# Fitting a helical minibinder to a DUF2787 protein

How can a small helical protein cover a surface where oily and aromatic side chains lie among acids and other polar groups? Burying the former is generally favorable, but the latter need partners to replace the water they lose. That is the problem posed by this site on a DUF2787 domain-containing protein from Aeromonadaceae.

Target sequence: MSNRDIALNWQGLSLPVSRQLAVCLTDLLNGHHPAWPQARAVTMNFRDPDYGPESGGFHPVEIRLQRQGNLWSLVYITDFSYVGMGDYAELAKEVDFDFSSQEGLVAYAHVVPLSELGEFYELWEGNFLTYLSLGVYAITVATG

Starting binder, 83 residues: NEIIRKLIKELADLLKEMQKRIKDDDDDDEESESLKKRYIEVLDELVDEVEDVDDDDDDEIKIYRAIIRLLIRLLQQLKKGIR

This is the structural model for those sequences.
């Protein structure tokens, strides 16, 4: 397998992460940061430039992966939304799938075991991949 | 909760079909409208089922309400049209 494909560590994943997600992330990494295979970690940020607290739009997403030997492990997938009003609105974690702690955060505050969110994750991932296919995000990649 | 889980699975299946049509650049408006209409119907049924639950303190129901909030984004996109 070429170094152009991200080789995920699928062992012990408690959520139904799809191969489609892995393919999409590989393509984005190759396009936005082609030296990614040499990094220790990558953080991908997905932003709708039109998203605002009053205008609405597509919520920001952040995905972090970390190298572990020859494989890459998901660290977290986070979905944000604005809370507050006007000049006081700030982005907050609305949902967090934390693979490192095996905890899920829902509705800003409810922490549950990650394994309880399998059906929710499948729907969340489906929405994310649909939005990604529609080209709604400006995407940035950082290493380290 | 079994009905809620079935509706969630049906929404997931509909999203997969929509993604395939977008990737294949398949702009058959009749099939796209049928999928969008069905998605909206199933989402409305899910909302009704979750709202009919009397126990607002049930952790599973709180999770389903969070799911519905996030899924409303796709409904907004469907109303704008996926062409």
């Amino acid at each position: 397998m070429s170094n152009r494909d991200i080789a995920l560590n699928w062992q012990g994943l408690s959520l139904p992460v799809s191969r489609q997600l892995a393919v999409c992330l590989t393509d984005l990494l190759n396009g936005h940061h082609p030296a990614w295979p040499q990094a220790r970690a990558v953080t991908m940020n997905f932003r709708d430039p039109d998203y605002g607290p009053e205008s609405g739009g597509f919520h920001p997403v952040e995905i972090r992966l970390q190298r572990q030997g020859n494989l890459w492990s998901l660290v977290y997938i986070t979905d944000f939304s604005y809370v507050g009003m006007g000049d006081y609105a700030e982005l907050a974690k609305e949902v967090d799938f934390d693979f490192s702690s095996q905890e899920g955060l829902v509705a800003y505050a409810h922490v549950v075991p990650l394994s309880e969110l399998g059906e929710f994750y499948e729907l969340w991932e489906g929405n994310f991949l649909t939005y990604l296919s529609l080209g709604v995000y400006a995407i940035t990649v950082a290493t380290g | 909760n079994e009905i809620i889980r079935k509706l969630i699975k049906e929404l997931a299946d509909l999203l997969k079909e929509m993604q395939k049509r977008i990737k294949d650049d398949d702009d058959d408006d009749e099939e796209s409208e049928s999928l969008k209409k069905r998605y909206i119907e199933v989402l409305d049924e899910l909302v009704d089922e979750v709202e009919d639950v009397d126990d607002d303190d049930d952790d599973e129901i709180k999770i389903y309400r969070a799911i519905i909030r996030l899924l409303i984004r796709l409904l907004q996109q469907l109303k704008k049209g996926i062409r």

All structures and binding changes here are computed, and none is measured in the lab.

The binder meets the target mainly through its first and third helices. Each design mutates the best design so far and is compared with it. Mutations always refer to the binder.

## Along the third helix

Binder L70 rests on target F120, and binder L74 on target N127 and Y131. In which direction does L70F+L74Y shift affinity?

Prediction: Neither direction; affinity is likely about unchanged, and the starting design stays. F70 adds target D79, E94, V95 and W124 to its neighbors, while Y74 reaches target F58 and hydrogen-bonds to the H59 backbone. The binder shifts, however, and its I63 loses target L117, so gains and losses may cancel.

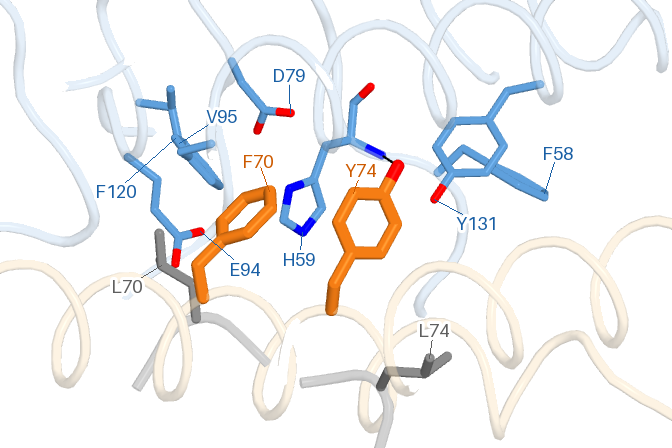
L70F+L74Y near target F58, H59, F120 and Y131, with the old binder laid onto the new pose, old side chains gray, new ones orange and target residues blue. Only one of the repeated predictions is pictured each time, with dashes for its possible hydrogen bonds; the text counts only contacts that most of the models share.

Binder Q77 lies against target F58. Where does Q77M land relative to the best design so far?

Prediction: Below it, so Q77 stays. The model cannot place this variant with confidence. Methionine is similar in length but lacks the amide, which suggests that this position needs more than a nonpolar contact.

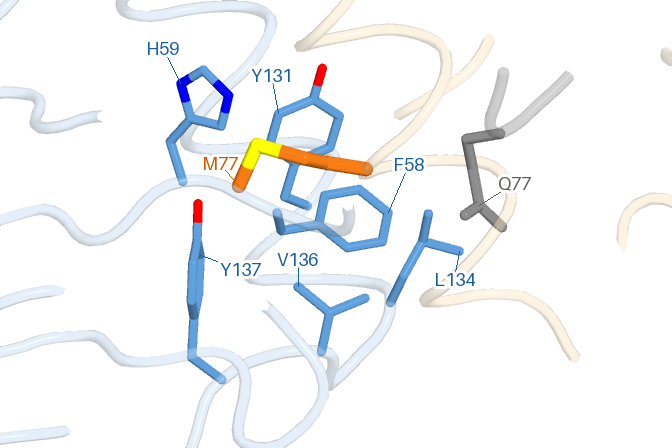
Q77M laid onto the earlier pose, near target F58, H59 and Y131.

Binder K62 only grazes target H110. If K62I were made, would binding suffer?

Prediction: No, binding would improve, and K62I is carried forward. I62 packs against target H110, and binder A66 gains contact with target F120. A compact, branched hydrocarbon probably sits against the histidine ring better than a flexible, charged lysine.

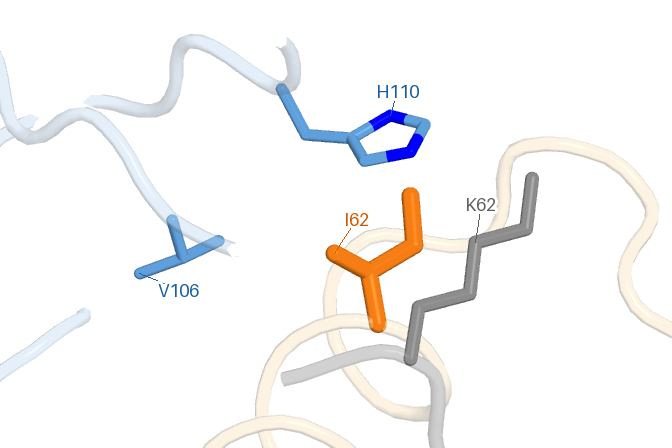
K62I beside target V106 and H110.

Binder R73 packs against and hydrogen-bonds to target H59, and forms salt bridges with target D79 and E94. Does R73K help or hurt?

Prediction: It hurts, and R73 is retained. Lysine keeps the H59 packing and E94 bridge and finds a hydrogen bond to target Y108, but loses the D79 bridge and H59 hydrogen bond. Arginine's broad guanidinium group can apparently serve more partners at once than lysine's single amine.

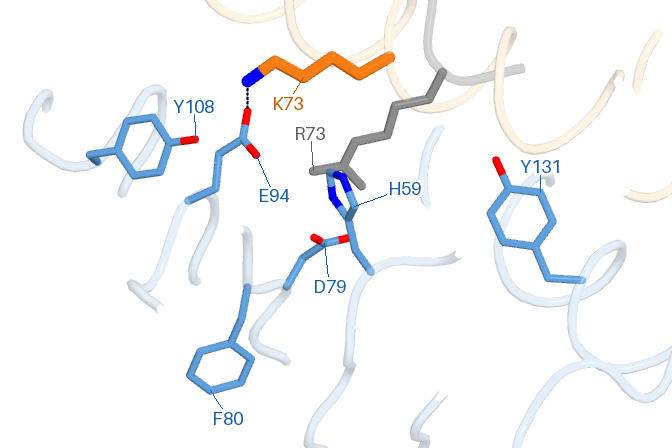
R73K among target H59, D79, E94 and Y108.

## Facing the target's helix

Binder I67 and L70 both cover target F120 and L123, and L70 also reaches target W124. Should I67G+L70P be considered a gain-of-binding variant?

Prediction: No, it loses binding heavily and is discarded. No reliable placement emerges. Glycine removes a hydrophobic side chain and proline disrupts helical hydrogen bonding, so either mutation could be responsible.

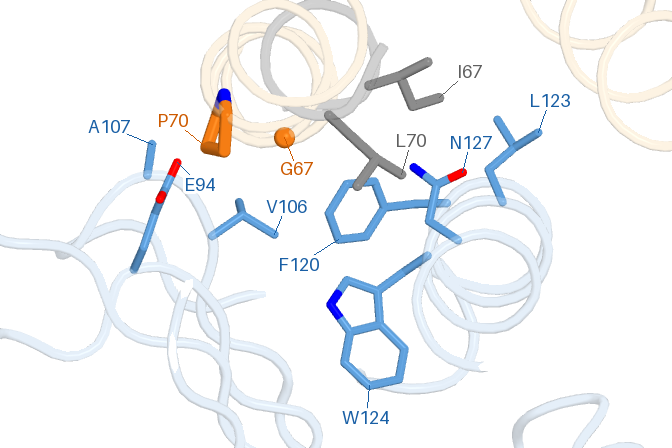
I67G+L70P laid onto the earlier pose, facing target F120, L123 and W124.

Binder K23, in the first helix, brushes target Q20, T130 and S133, while binder I62 packs against target H110. Which way does K23Y+I62V move affinity?

Prediction: Downward; affinity likely drops steeply, and the pair is rejected. Y23 makes only glancing contact with target Q20 and L129, and V62 still meets H110. Binder Q19 loses its hydrogen bond to target N127, and binder A66 loses target F120. Both helices may be seated less well, but neither mutation can be singled out.

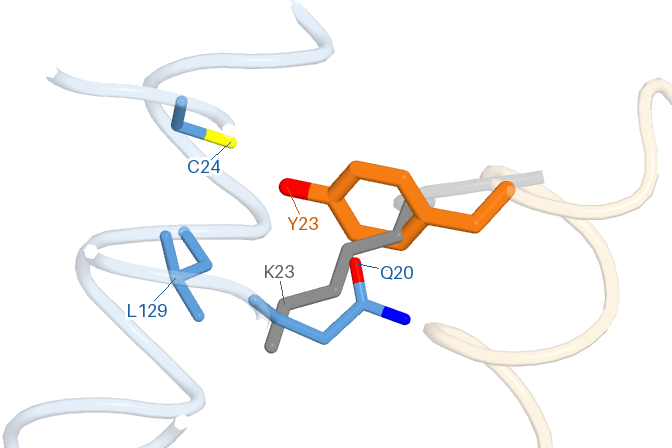
K23Y near target Q20, C24 and L129, with the old binder laid onto the new pose.

Binder A66 nestles against target V106 and F120. Where does A66P rank against the best design so far?

Prediction: Far below it, so alanine stays. The modelled complex becomes uncertain. Proline lacks a backbone amide hydrogen and probably distorts the helix where it closely approaches the target.

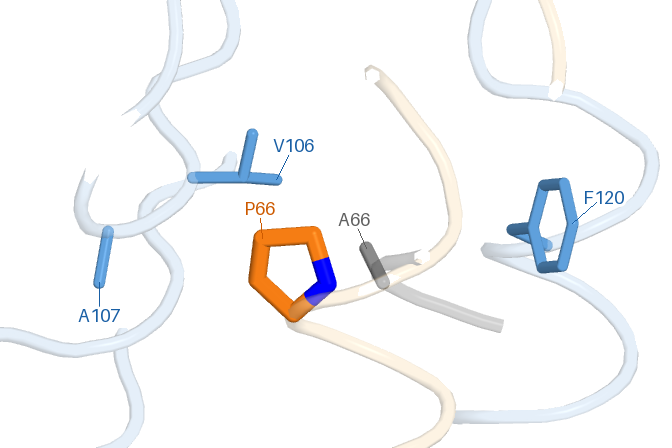
A66P beside target V106, A107 and F120.

If the same alanine, against target V106 and F120, were changed by A66D, would binding suffer?

Prediction: Yes, severely, and A66 again remains. Here too the binder has no dependable position. Aspartate would press a charge against nonpolar groups and is also a poor helix former. Both results suggest a need for a small, nonpolar residue that favors helices.

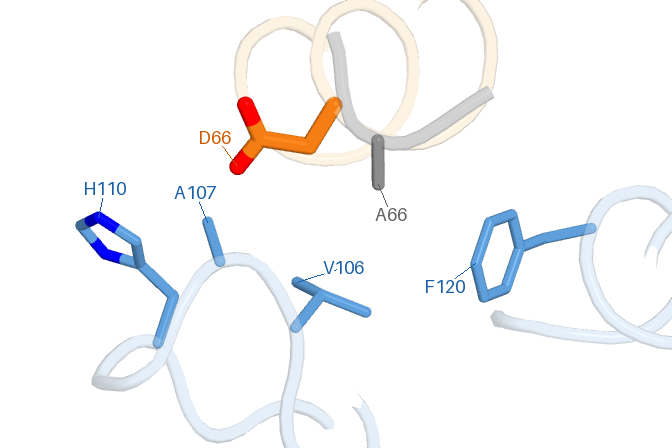
A66D laid onto the earlier pose, near target V106, H110 and F120.

Binder I67 contacts target F120 and L123. Is I67F a help or a hindrance?

Prediction: It helps, and joins K62I in the best design so far. F67 keeps both contacts and extends to target E119, although binder Q19 stops packing against target T130. The broad ring probably covers more of this hydrophobic patch.

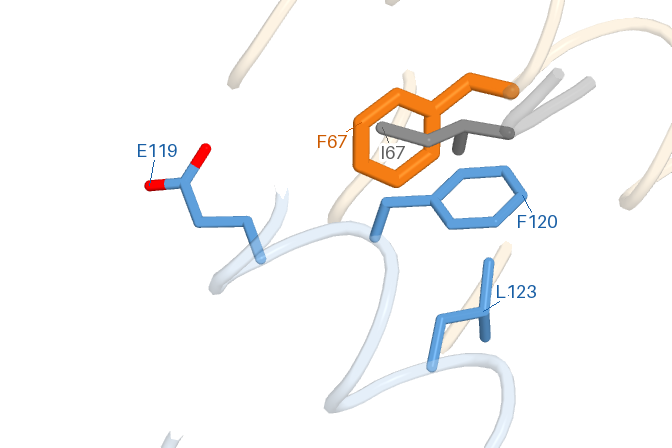
I67F against target E119, F120 and L123.

## The start of the third helix

Binder I62 sits against target H110. Does I62F count as a gain-of-binding variant?

Prediction: No, it loses a great deal of binding, and I62 is kept. F62 still meets H110, but the binder moves, losing the salt bridge from its R69 to target E94 and the contact of its D59 with target V112. The ring may be too bulky to fit without displacing the helix.

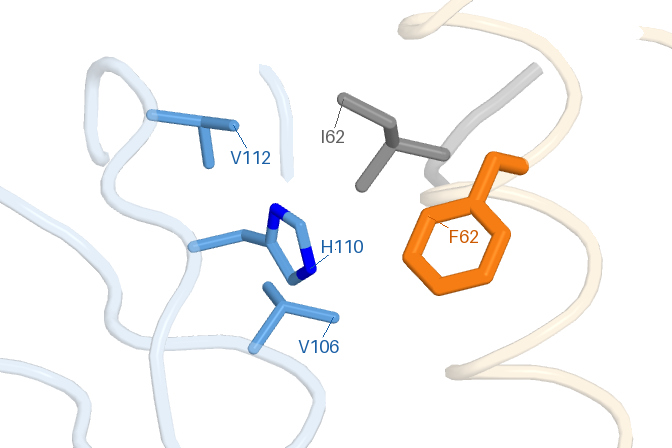
I62F near target V106, H110 and V112.

Binder D59 touches target V112 and E116, bringing two negative charges close together. In which direction does D59I shift affinity?

Prediction: Neither; affinity likely stays about level, and D59 remains. I59 packs against target V112 and P113, and the like-charge pairing disappears. That repulsion may cost little if water screens it.

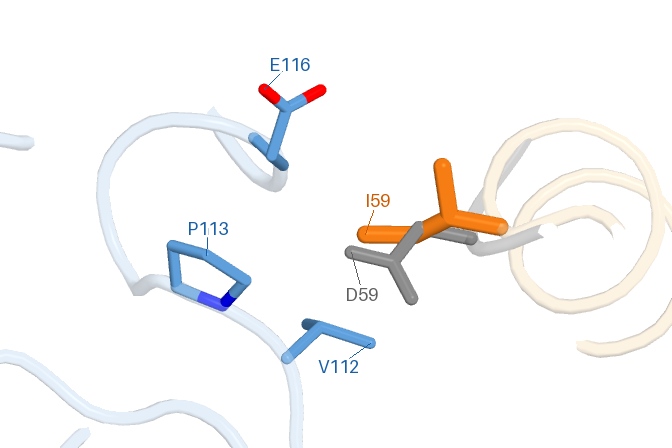
D59I near target V112, P113 and E116.

## The far end of the third helix

Binder Q77 rests on target F58. Where does the Q77E variant land relative to the best design so far?

Prediction: Far below it, so glutamine stays. In a shifted pose, E77 packs against target F58 and Y131 and hydrogen-bonds to Y131 and the H59 backbone. These added contacts do not explain the loss, though partly burying a charge might. Together with Q77M, the result suggests a preference for a polar but neutral side chain.

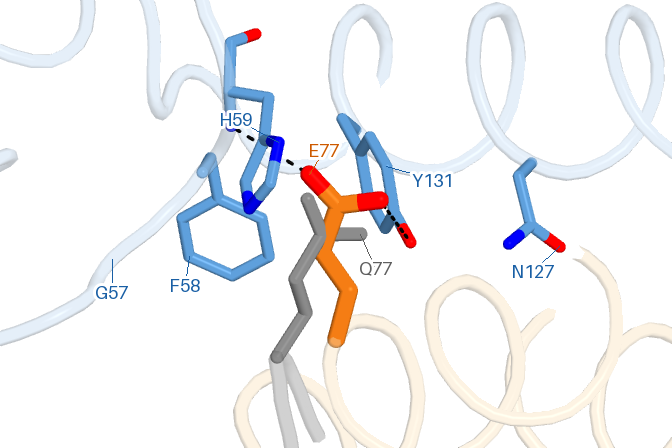
Q77E among target F58, H59 and Y131.

Binder L74 touches target L123, N127 and Y131. If L74Y were made alone, would binding suffer?

Prediction: No, it would improve, and L74Y is adopted. Y74 packs against L123 and N127 but no longer Y131, so the contacts offer no clear explanation. A ring with a polar tip may suit this partly polar spot. The earlier, neutral L70F+L74Y does not isolate the effect of L70F, because the rest of the binder has since changed.

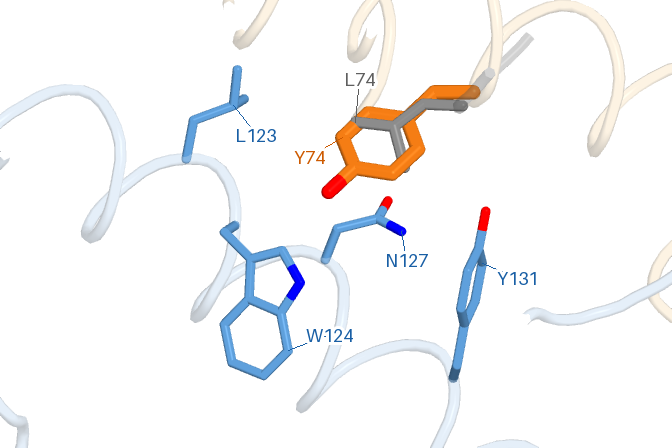
L74Y beside target L123, N127 and Y131.

## Across both helices and the tail

Binder L15, in the first helix, now just brushes target N127, and binder I82, in the tail, packs against target L134. Does L15V+I82L help or hurt?

Prediction: It hurts, and neither mutation is kept. V15 contacts target L123, but L82 finds no stable partner, binder K23 loses target L134 and binder Y74 loses L123. Valine's weaker preference for helices could contribute, though this design alone cannot separate the mutations.

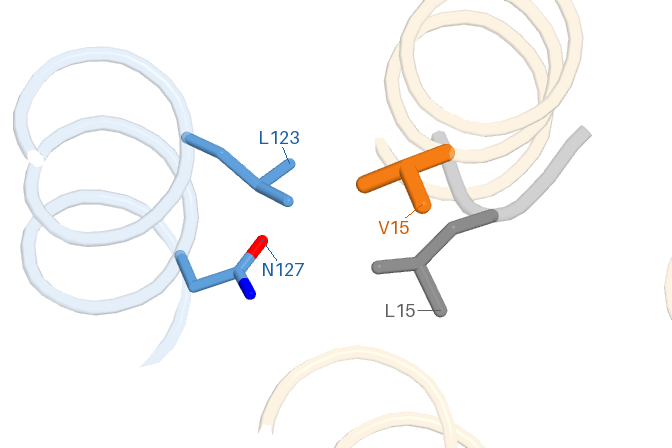
L15V near target L123 and N127.

Binder I63 lies against target E116 and L117. Should I63Y be considered a gain-of-binding variant?

Prediction: No, it loses binding sharply, and I63 stays. Y63 contacts target V112 and F120 instead, the binder shifts, and its D59 loses V112. As at position 62, an aromatic ring seems too large for the place isoleucine occupies.

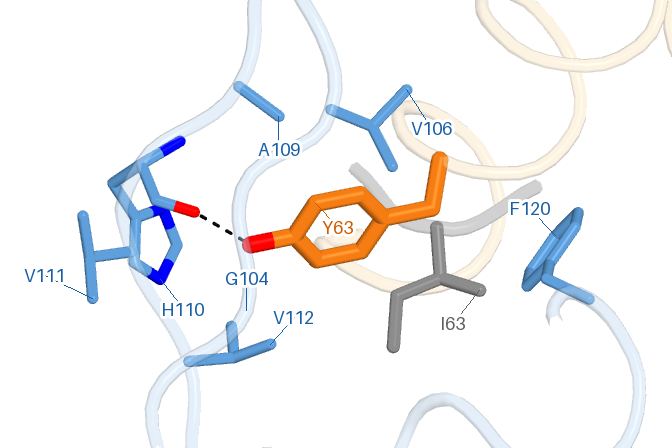
I63Y near target H110, V112 and F120.

Binder L15 makes only slight contact with target N127. Which way does L15R move affinity?

Prediction: Downward; affinity likely falls a long way, and L15 is retained. R15 packs against target L123 and hydrogen-bonds to N127, while binder Q19 trades its bond to N127 for one to target T130. Binder K23 and D59 also lose packing contacts. Arginine may compete with Q19 while bringing charge into a nonpolar area.

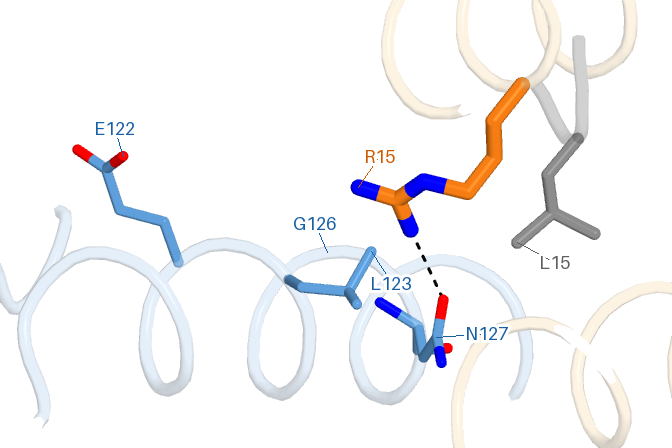
L15R near target E122, L123 and N127.

Binder I82 contacts target L134. Where does I82L alone land relative to the best design so far?

Prediction: On par, so I82 stays. Leucine keeps the L134 contact, as might be expected of a similar hydrocarbon. This points to L15V, alone or in combination with I82L, as the source of that pair's predicted loss.

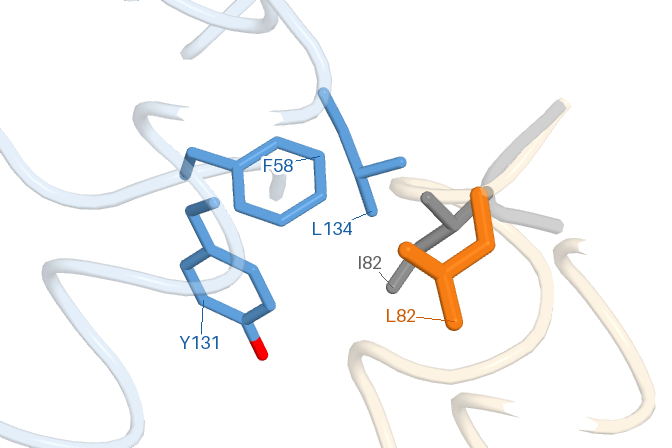
I82L near target F58, Y131 and L134.

Binder L70 covers target F120, L123 and W124. If L70G were made, would binding suffer?

Prediction: Yes, greatly, and L70 remains. The model finds no convincing arrangement of the complex. Glycine probably leaves a hydrophobic cavity and loosens the helix, whereas phenylalanine, tolerated in the first pair of mutations, still supplies nonpolar bulk.

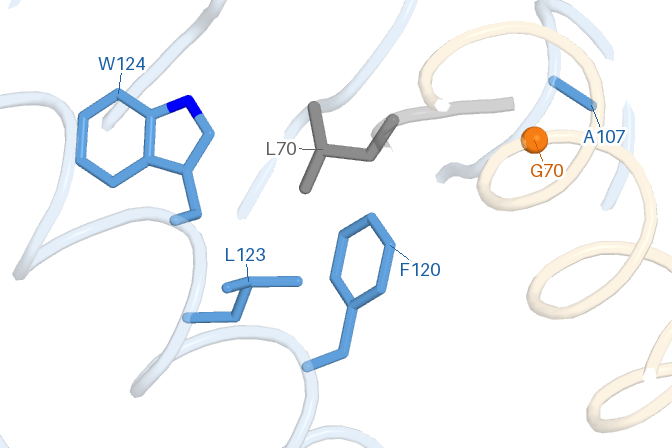
L70G laid onto the earlier pose, facing target F120, L123 and W124.

Binder Q19 hydrogen-bonds to target N127 and packs against T130, while binder K80 skims target S55, G56 and G57. Does Q19N+K80Y help or hurt?

Prediction: It helps, and both mutations are kept. N19 hydrogen-bonds to both N127 and T130 and retains the T130 packing, whereas Y80 has no lasting target contact. Binder Y74 gains target Y131, and binder Q77 loses a hydrogen bond to the target G57 backbone. The shorter amide may fit its partners better, but neither mutation is tested alone.

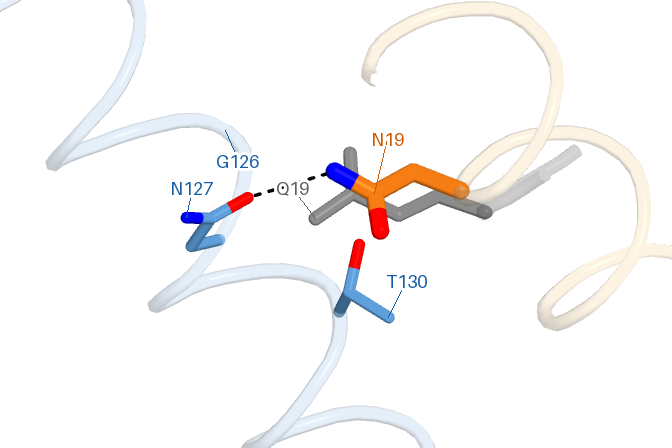
Q19N near target G126, N127 and T130, with the old binder laid onto the new pose.

## What the target wants

The best design overall carries Q19N+K62I+I67F+L74Y+K80Y. It is predicted to bind far better than the starting design, and its interface is modelled with confidence.

Final binder: NEIIRKLIKELADLLKEMNKRIKDDDDDDEESESLKKRYIEVLDELVDEVEDVDDDDDDEIIIYRAFIRLLIRYLQQLKYGIR

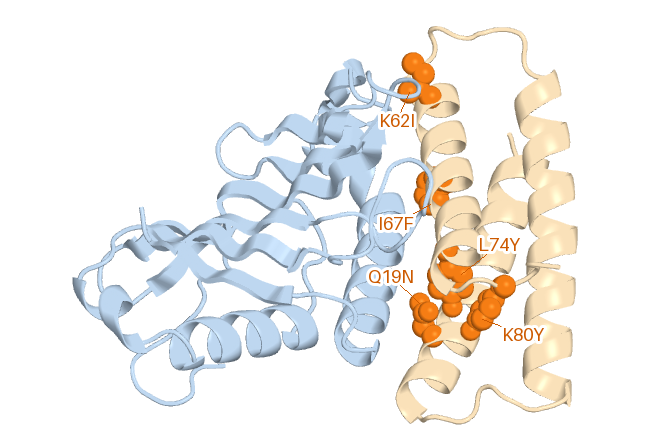
The whole final complex, with the target pale blue, the binder pale orange and side chains that differ from the start as orange spheres.

The predictions favor an unbroken third helix with a hydrophobic center: binder A66 against target V106 and F120, and binder F67 and L70 over target F120 and L123. Aromatic rings suit binder positions 67 and 74, the latter beside target N127 and Y131. At binder positions 62 and 63, isoleucine is preferred against target H110 and L117, respectively.

Around this center, they favor arginine at binder position 73, bridging target D79 and E94, and neutral glutamine at 77, by target F58, H59 and Y131. On the first helix they favor leucine at 15 and, with Y80 also present, asparagine at 19 facing target N127 and T130. Binder positions 59 and 82 tolerate the changes tried.

The predictions argue against proline or glycine in the central helix, added charge at binder positions 15, 66 or 77, and aromatic bulk at 62 or 63. They also caution against trusting a new contact by itself, since several designs gain one while disturbing others and are expected to bind less well.